# Refining a nanobody against a CRAL-TRIO domain-containing protein

Target, a CRAL-TRIO domain-containing protein from Pancrustacea (possibly a single domain of it): MGDLESEERQLLVTETSGTTKFFDIQSSRNGSITNEEPPRPSIKSVPSESDSPRFRELLKRSQSIDLKEINHTGCIYQSGTDKSGRPVIVFIGKWFRTNDVDLEKAILFLLKVVDPVSTGDYVVVYFHSKTSRDNIPSYGWIKDVYRTLSYRYKKNLKAFYIVHPTLWTKLTCWWFSTFMAPAIKNKIINIHALSELEPHLNTKELNLPMFITEHDMSLNGLRFYEP

Starting nanobody: QVQLQESGGGLVQAGGSLRLSCATSTHLSNIIFVAWFRQAPGKEREFVAVLAWKGDRTDYANSVKNRFTISRDNAKNTVYLQMNSLKPEDTAVYYCAAITPDDTGDSEGGLANWGQGTQVTVSS

Folding the sequences together gives this model.
């Protein structure tokens, strides 16, 4: 992985405890002028020196360039939290049309959406429902994106749900997790029916397009959707 | 656009062996991985084995692990599937697919057309 050796934990140095702010809760005691600040669960992250120059450049651009082209597709957004309180990022594969968007802007928008939640634990739900060749970027592009991401994104990702996977999706994940992304190998979870997500998150809070639930009904029946 | 041609199938007795070949139209160094799949009548196509070029790493379906071996010959741009200790349930049409960095994953129309495949029949 291009950036494995340059990764660094910035806002997640738990030391121990990151719980430095813990004094205000229980005891407190002694810290005089110290900190200040308690742990800030959702502050804007600061790039570390271990991040690649390309990541730092892309992150800076993600905050300044007009990304409405990608935003209007609806393909990537944050939607609520899972049952453990972790932010959920939703990616709707069918709405990402690789020939219709600027793929460089797609990377920038990915950073814009994910960077704020990457300072703590987060999860991703990727819907492969109804995707076709037009929705899937090349293996080389996927590899390059992953190699560019800060280690913080990889470390703090706690689950990557792949919903309605196909045989090729599973092979791609095997290849990717085996050779490119060992840090996330144990985090990838295949979900064949929306009901399998319910132990982890509330699917109604994901704001899913209707075609996904219709596809799930066609694959798995209507039992989950009955009162 | 990689073209693939499977060969080496045939009829074999249970316990026997066959070696399938997958000739590719490009140098194997341009390939991310080559995978073998099979489809028995009335069943969905299923994964059999994969060889990732970089790192020379392989993996297998549980049903064939320790009986099948995937390998390559770079000079011939060919990947092989050596099948030993064959069982009647290995009867299927066998397909290969090769993936390059420019290819996409599963989609309608697929990343590659599954060629004609090669029939393997294992009699008891």
């Amino acid at each position: 992985m291009g950036d494995l050796e340059s990764e660094e934990r910035q806002l997640l140095v738990t030391e121990t405890s990151g719980t430095t702010k813990f004094f205000d809760i229980q005891s407190s005691r002694n810290g005089s002028i110290t900190n200040e600040e308690p742990p800030r669960p959702s502050i804007k992250s600061v790039p570390s020196e271990s991040d690649s120059p390309r990541f730092r450049e892309l992150l800076k651009r993600s905050q300044s360039i007009d990304l409405k082209e990608i935003n209007h597709t609806g393909c990537i957004y944050q939607s609520g939290t899972d049952k453990s309180g972790r932010p959920v990022i939703v990616f709707i594969g069918k709405w990402f049309r690789t020939n219709d968007v600027d793929l460089e802007k797609a990377i920038l928008f990915l950073l814009k959406v994910v960077d704020p939640v990457s300072t703590g634990d987060y999860v991703v739900v990727y819907f492969h429902s109804k995707t076709s060749r037009d929705n899937i970027p090349s293996y080389g592009w996927i590899k390059d994106v992953y190699r560019t991401l800060s280690y913080r994104y990889k470390k703090n990702l706690k689950a990557f749900y792949i919903v309605h996977p196909t045989l090729w999706t599973k092979l791609t994940c095997w290849w990717f997790s085996t050779f490119m992304a060992p840090a996330i190998k144990n985090k990838i979870i295949n979900i064949h029916a929306l009901s399998e997500l319910e132990p982890h998150l509330n699917t109604k809070e994901l704001n899913l397009p209707m075609f996904i639930t219709e596809h799930d009904m066609s694959l798995n029946g209507l039992r989950f959707y009955e009162p | 656009q990689v073209q693939l041609q499977e060969s080496g199938g045939g009829l074999v007795q249970a316990g026997g062996s066959l070696r399938l070949s997958c000739a590719t139209s490009t140098h194997l160094s341009n390939i991310i991985f080559v995978a073998w799949f099979r489809q028995a009548p009335g069943k969905e196509r299923e994964f059999v084995a994969v060889l990732a070029w970089k790192g020379d790493r392989t993996d297998y379906a549980n049903s064939v692990k320790n009986r099948f071996t995937i390998s390559r010959d770079n000079a011939k741009n060919t990947v092989y599937l050596q099948m030993n200790s064959l069982k009647p349930e290995d009867t299927a049409v066998y397909y290969c697919a090769a993936i390059t960095p420019d290819d996409t994953g599963d989609s309608e129309g697929g990343l590659a057309n599954w060629g004609q495949g090669t029939q393997v029949t294992v009699s008891s």

The site centers on a hydrophobic helical surface of the target, formed by L167, W168, L171, W174, W175 and T178. Beside it lie Y139, G140 and K143, also helical, and a loop carrying I136, P137 and S138.

The starting nanobody uses all three of its binding loops (CDRs). I32 and F33 of CDR1 meet target Y139 and W175, CDR2 covers W174 and T178, and CDR3 reaches I136, Y139, T166 and W168. Framework residues F37 and F47 both rest on target L171.

All structures and outcomes here are computational predictions, untested at the bench. Each design is built from and compared with the reference, meaning the best design so far. Residues are numbered sequentially along each chain, not by an antibody scheme, and every change is in the binder.

## 1. F33S

F33S underperforms the starting nanobody in silico. In the reference, this CDR1 phenylalanine lies against target Y139, W168 and W175. With serine, no reliable binding arrangement emerges, so new contacts cannot be read. A small polar side chain probably leaves too much of this aromatic patch uncovered.

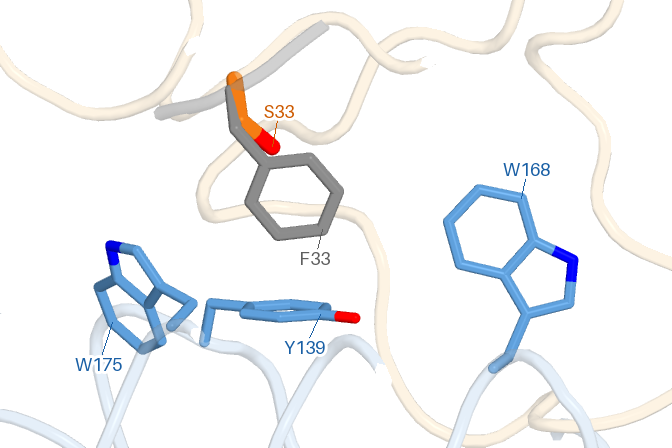
F33S laid onto the reference pose, with the old side chain gray, the new one orange and target Y139, W168 and W175 blue. In every panel, a dashed line is a polar contact in that particular model; some don't hold up in repeat predictions, and the text doesn't count them.

## 2. P101E+T104A+G109S

P101E+T104A+G109S outperforms the reference in silico by a wide margin, and all three CDR3 changes carry forward. P101 only grazes target S138 and Y139, whereas E101 forms backbone-to-backbone hydrogen bonds with Y139 and G140 and a salt bridge with K143. Unlike proline, glutamate offers both a backbone NH and a negative charge.

A104 retains threonine's packing against target I136, adds P137, and hydrogen-bonds through its backbone to R133. S109 brushes target L167, W168 and L171, where glycine has no consistent contact.

As the pose shifts, binder R57 bonds to target S177, the S107 backbone bonds to target H128, and F47 reaches target L167, while F33 and I99 leave target W168. E101 is a plausible contributor, but this design cannot divide the credit.

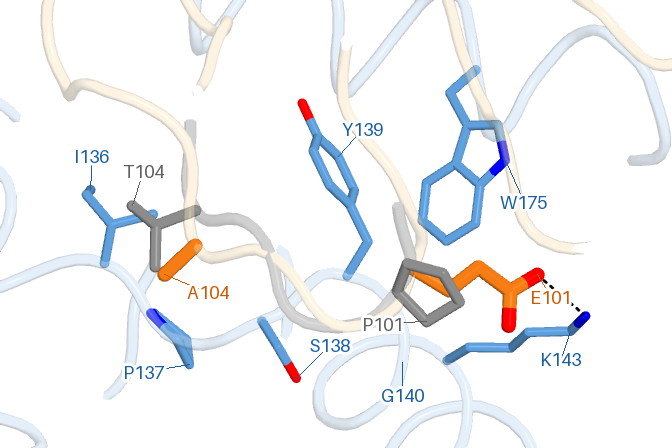
P101E and T104A beside target I136, P137, S138, Y139, G140 and K143.

## 3. A104F

With A104F, the design underperforms severely in silico. Alanine sits by target R133, I136 and P137, but phenylalanine settles among Y139, I142, T172, W175 and F176. The pose shifts, and binder R57 loses its packing on target T178. The new hydrophobic contacts apparently do not repay the displacement of CDR3.

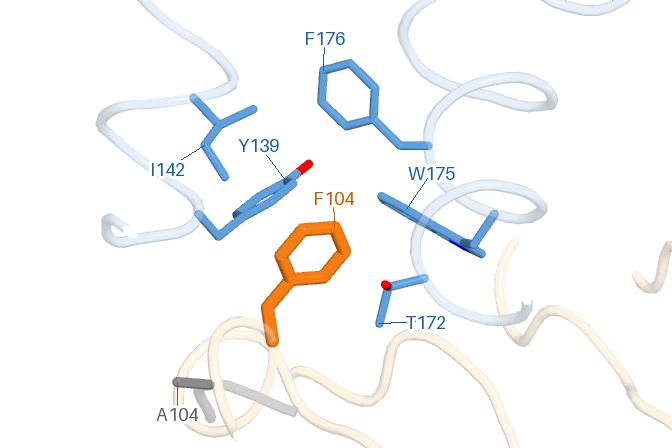
A104F with target Y139, I142, T172, W175 and F176, the old binder overlaid on the new pose.

## 4. F33P

F33P underperforms by a large margin in silico. Phenylalanine now spans target L171, W174 and W175, while proline reaches only W174. Binder I99 and A104 gain packing in the shifted pose, but F47 and V50 lose leucine contacts and E101 loses its bond to target G140. Proline probably covers too little surface and may also distort CDR1.

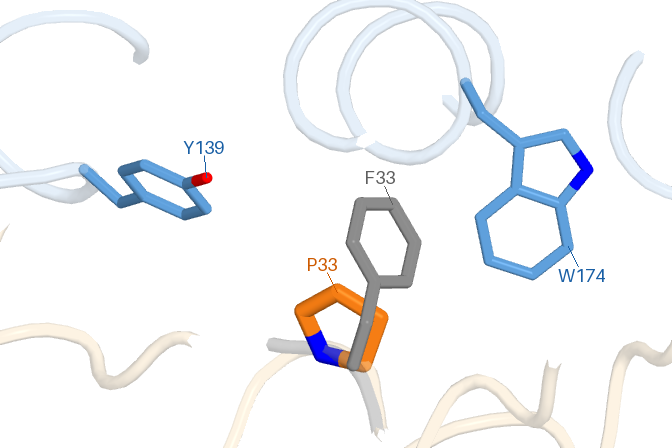
F33P with target Y139 and W174, the old binder overlaid on the new pose.

## 5. S109R

The S109R design underperforms in silico. Serine lightly touches target L167, W168 and L171, and arginine merely skims L167. Binder S107 gains a hydrogen bond to target T131, but E108 loses its backbone bond to target W168, and F47 and V50 lose leucine contacts. A long, charged side chain seems poorly suited to this hydrophobic edge.

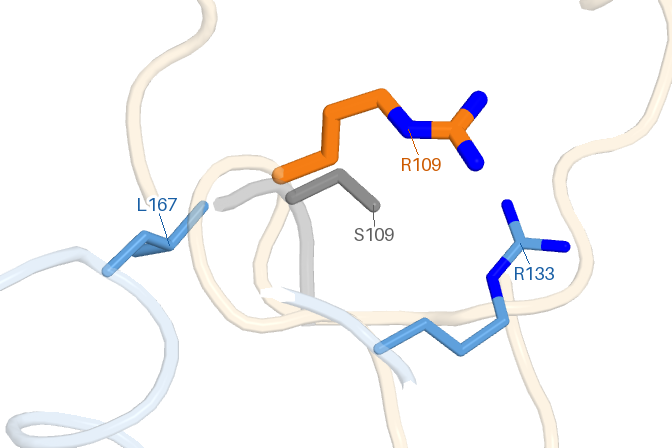
S109R near target R133 and L167.

## 6. G110L

In silico, G110L underperforms heavily. Glycine lies just within reach of target Y139, W168 and L171, yet leucine finds no lasting partner. The pose shifts, and although binder D106 gains packing on target R133, S107 loses its hold on target H128 and T131. CDR3 may need glycine's size or flexibility to position S107.

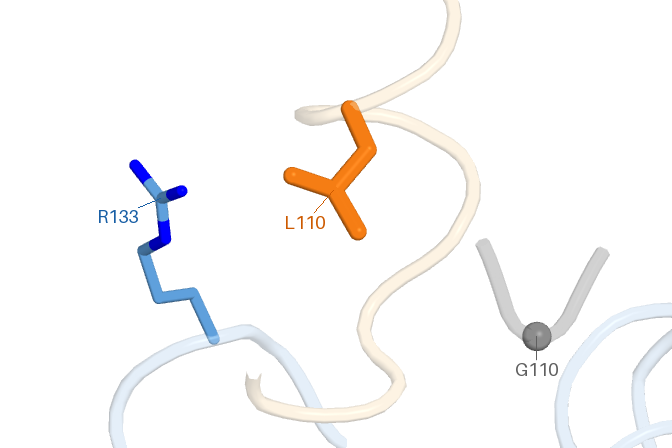
G110L with target R133, the old binder overlaid on the new pose.

## 7. F33Y

F33Y underperforms the reference in silico. Tyrosine preserves the ring's packing on target L171, W174 and W175 and adds hydrogen bonds to Y139 and T172, but the nanobody adopts a different pose. The local contacts do not explain the loss, though accommodating the hydroxyl may force a less favorable arrangement.

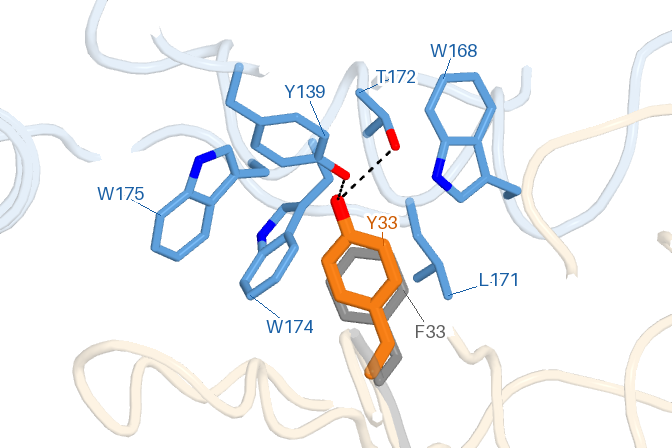
F33Y with target Y139, L171, T172, W174 and W175, the old binder overlaid on the new pose.

## 8. A52M

A52M outperforms the reference in silico and is carried forward. In CDR2, alanine contacts only target W174, while methionine extends across W174, W175 and T178. Binder E101 also gains packing on target G140, although R57 gives up its bond to target S177. A flexible, nonpolar side chain plausibly fills space along the tryptophans that alanine cannot reach.

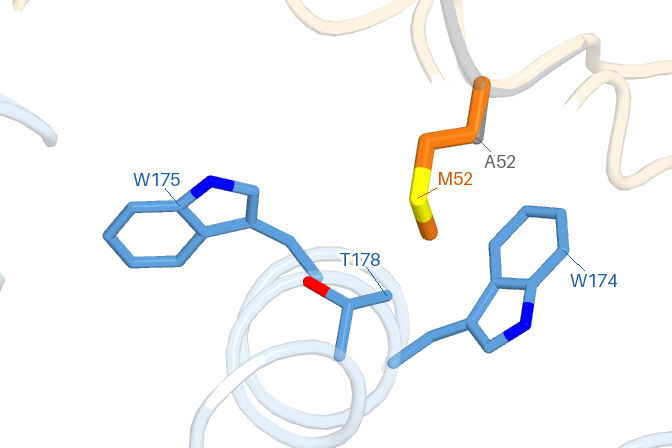
A52M with target W174, W175 and T178, the old binder overlaid on the new pose.

## 9. M52W+T58Q+D103Q

M52W+T58Q+D103Q greatly underperforms the new reference in silico, and no dependable pose is obtained. In the reference, M52 lies on target W174, W175 and T178, whereas T58 and D103 make only marginal contact. The rigid bulk of tryptophan is thus a reasonable suspect, but its effect is not isolated.

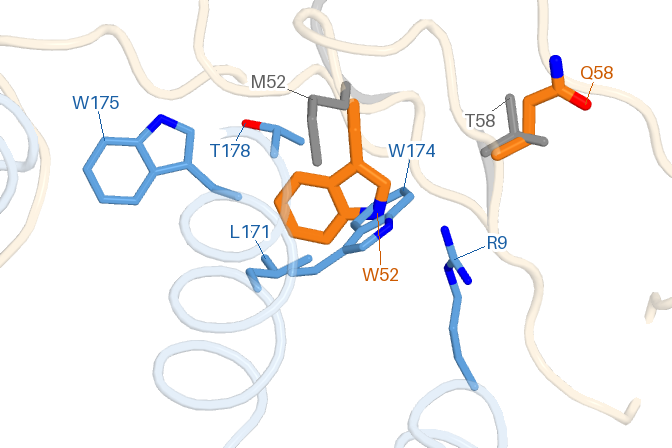
M52W and T58Q laid onto the reference pose, with target L171, W174, W175 and T178.

## 10. F33Y+A104F+E108P

Together, F33Y+A104F+E108P underperform sharply in silico. Y33 keeps the aromatic packing and adds bonds to the target backbone at L171 and W175. F104 trades the backbone bond to target R133 for packing on P137. P108 retains backbone bonds with target L167 and W168 but loses packing on T166, and binder S107 releases target H128. The first two changes also fare poorly alone, so proline's share is unclear.

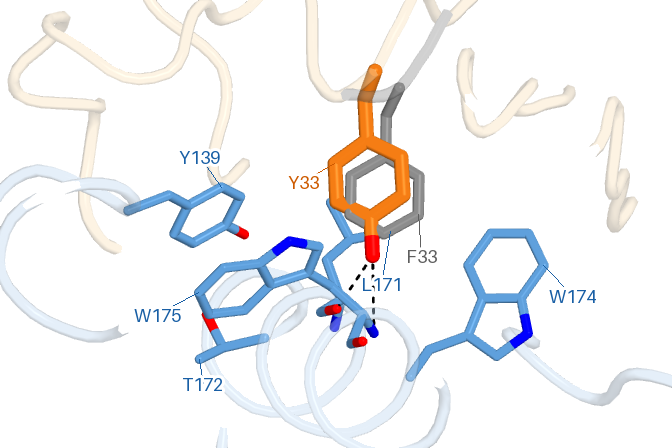
F33Y among target Y139, L171, T172, W174 and W175.

## 11. A104M

A104M underperforms in silico by a wide gap. Alanine's backbone bond to target R133 gives way to faint contact with S138 and Y139. In the shifted pose, binder D59 gains a salt bridge to target K170, but F33 and V50 leave target W174 and F37 leaves target L167. Alongside A104F, this suggests that position 104 needs a small side chain.

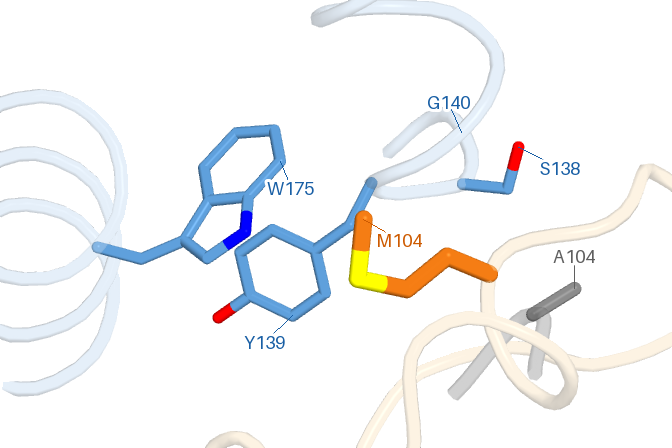
A104M with target S138, Y139, G140 and W175, the old binder overlaid on the new pose.

## 12. D103N+G105K+S107G

The combination D103N+G105K+S107G strongly underperforms in silico and takes a different pose. S107 hydrogen-bonds with target H128, T131 and T166 and nestles against T131, S132 and I136, whereas glycine only grazes I136 and W168. Position 103 loses its faint contacts, and position 105 remains peripheral. Losing the serine network is a likely cause, though the other changes may also reshape CDR3.

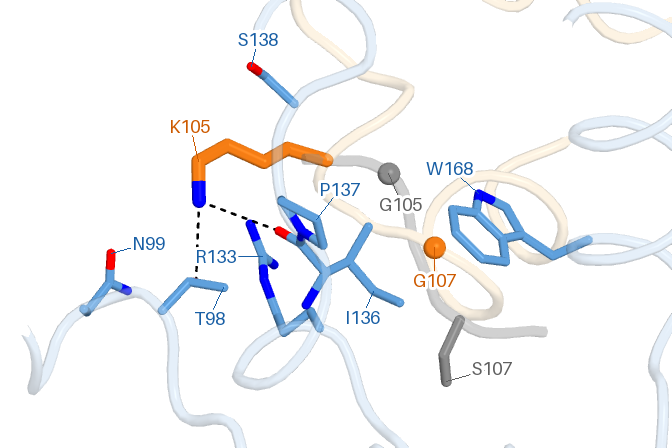
S107G and G105K near target N99, R133, I136, P137, S138 and W168.

## 13. E101R+D103T+S109A

E101R+D103T+S109A underperforms in silico. Glutamate's backbone bond with target G140 and salt bridge with K143 disappear. In a different pose, R101 bonds to the backbone of target I136 and lies against R133, bringing positive charges together. T103 and A109 lose their predecessors' light contacts. The result fits a preference for negative charge at position 101 without proving it.

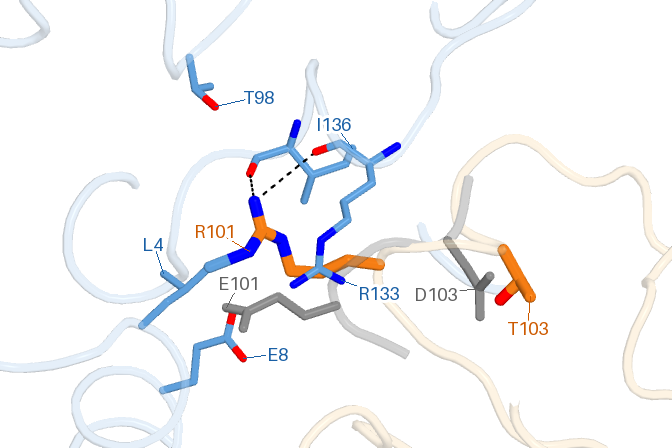
E101R and D103T with target residues including R133 and I136, the old binder overlaid on the new pose.

## 14. D59P

D59P underperforms badly in silico. This CDR2 aspartate hardly touches target W174 in the reference, and proline packs against it more fully. However, the pose shifts and binder E101 loses packing on target G140. These contacts scarcely explain so large a drop; proline may strain the local backbone.

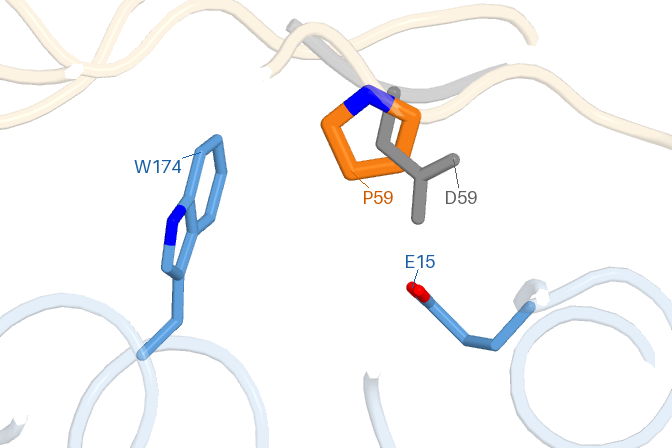
D59P with target E15 and W174, the old binder overlaid on the new pose.

## 15. F33M+D59S+G105S

With F33M+D59S+G105S, the design underperforms heavily in silico. M33 keeps target Y139, W174 and W175 but loses L171, S59 stays marginal, and S105 packs against target Y139 where glycine has only light contacts nearby. The shifted pose brings binder F37 and L111 onto target W168, while S107 loses its bonds to target H128 and T131 and E101 its packing on G140. No single change can be blamed.

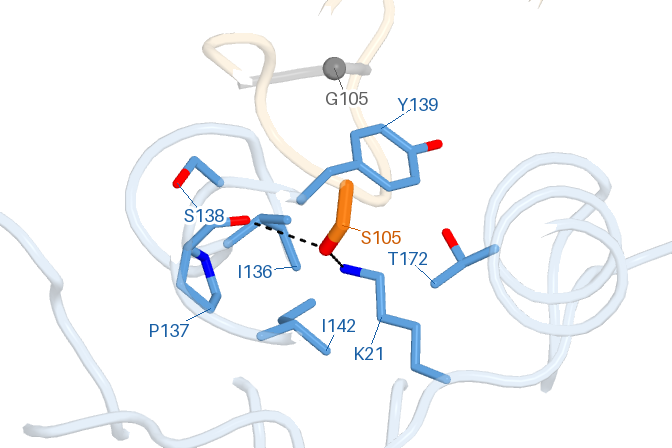
G105S with target I136, P137, S138 and Y139, the old binder overlaid on the new pose.

## 16. T58K+S109T+G110S

In silico, T58K+S109T+G110S greatly underperforms. K58, like threonine, only brushes target W174, and positions 109 and 110 withdraw from target W168 and L171. Binder F37 and F47 gain packing as the pose shifts, but E101 and S107 lose contacts. The resemblance to G110L suggests, without isolating it, a role for glycine in shaping the loop.

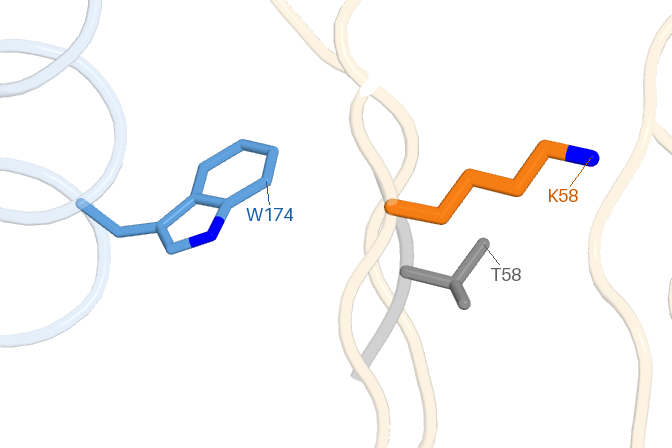
T58K beside target W174.

## 17. D59E

D59E underperforms the reference in silico. Where aspartate just reaches target W174, the longer glutamate packs against L167 and W174 and forms a salt bridge with K170. The pose shifts, however, taking binder F33 and V50 off target W174 and F37 off target L167. A104M shows the same exchange, suggesting that reaching K170 costs more valuable packing.

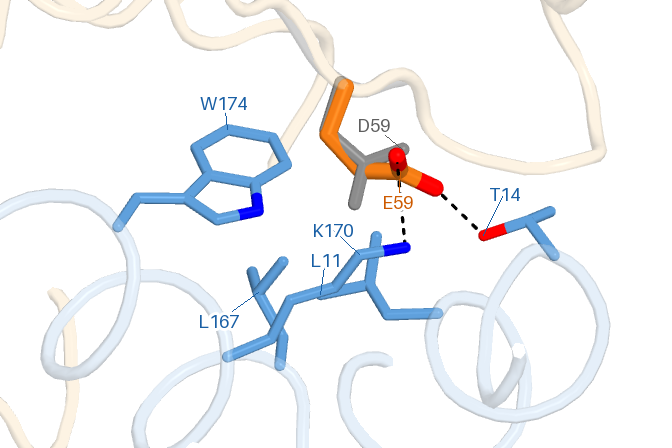
D59E with target L167, K170 and W174, the old binder overlaid on the new pose.

## The resulting nanobody

Design 8 is the best overall. It carries A52M+P101E+T104A+G109S, far outperforms the starting nanobody in silico, and has a confidently predicted interface.

Final sequence: QVQLQESGGGLVQAGGSLRLSCATSTHLSNIIFVAWFRQAPGKEREFVAVLMWKGDRTDYANSVKNRFTISRDNAKNTVYLQMNSLKPEDTAVYYCAAITEDDAGDSESGLANWGQGTQVTVSS

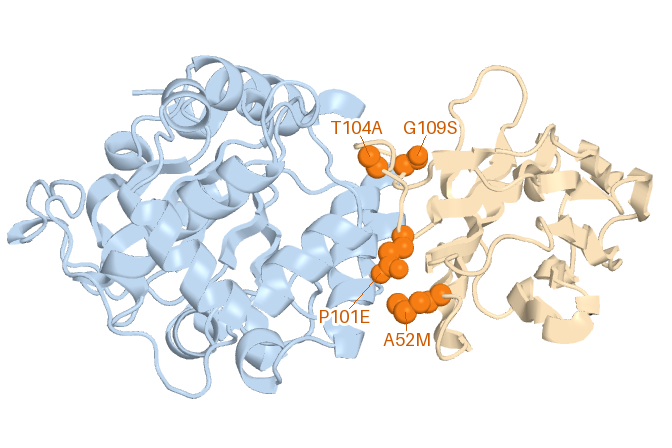
The final complex, with the target pale blue, the binder pale orange and the side chains changed from the start as orange spheres.

## What this target wants from a binder

The predictions favor broad nonpolar coverage of the target's helical surface. Binder F33 spans target Y139, L171, W174 and W175, and phenylalanine fares better there than serine, proline or tyrosine. Flexible methionine at position 52 extends coverage toward target T178, supported by binder I32, F37, F47, V50, R57 and I99.

In CDR3, they favor polar contacts held by a precisely shaped backbone: acidic E101 facing target G140 and K143, small A104 beside target R133, S107 bonding to target H128, T131 and T166, and the E108 backbone pairing with target L167 and W168. Small residues at 109 and 110 appear to support this shape despite touching little themselves.

The models argue against bulk at binder positions 104, 109 and 110, proline at 33 or 59, and glutamate at 59. Tryptophan at 52, arginine at 101 and glycine at 107 are also suspect, though seen only alongside other changes. Overall, the predictions favor new contacts that leave both the aromatic packing and the CDR3 network in place.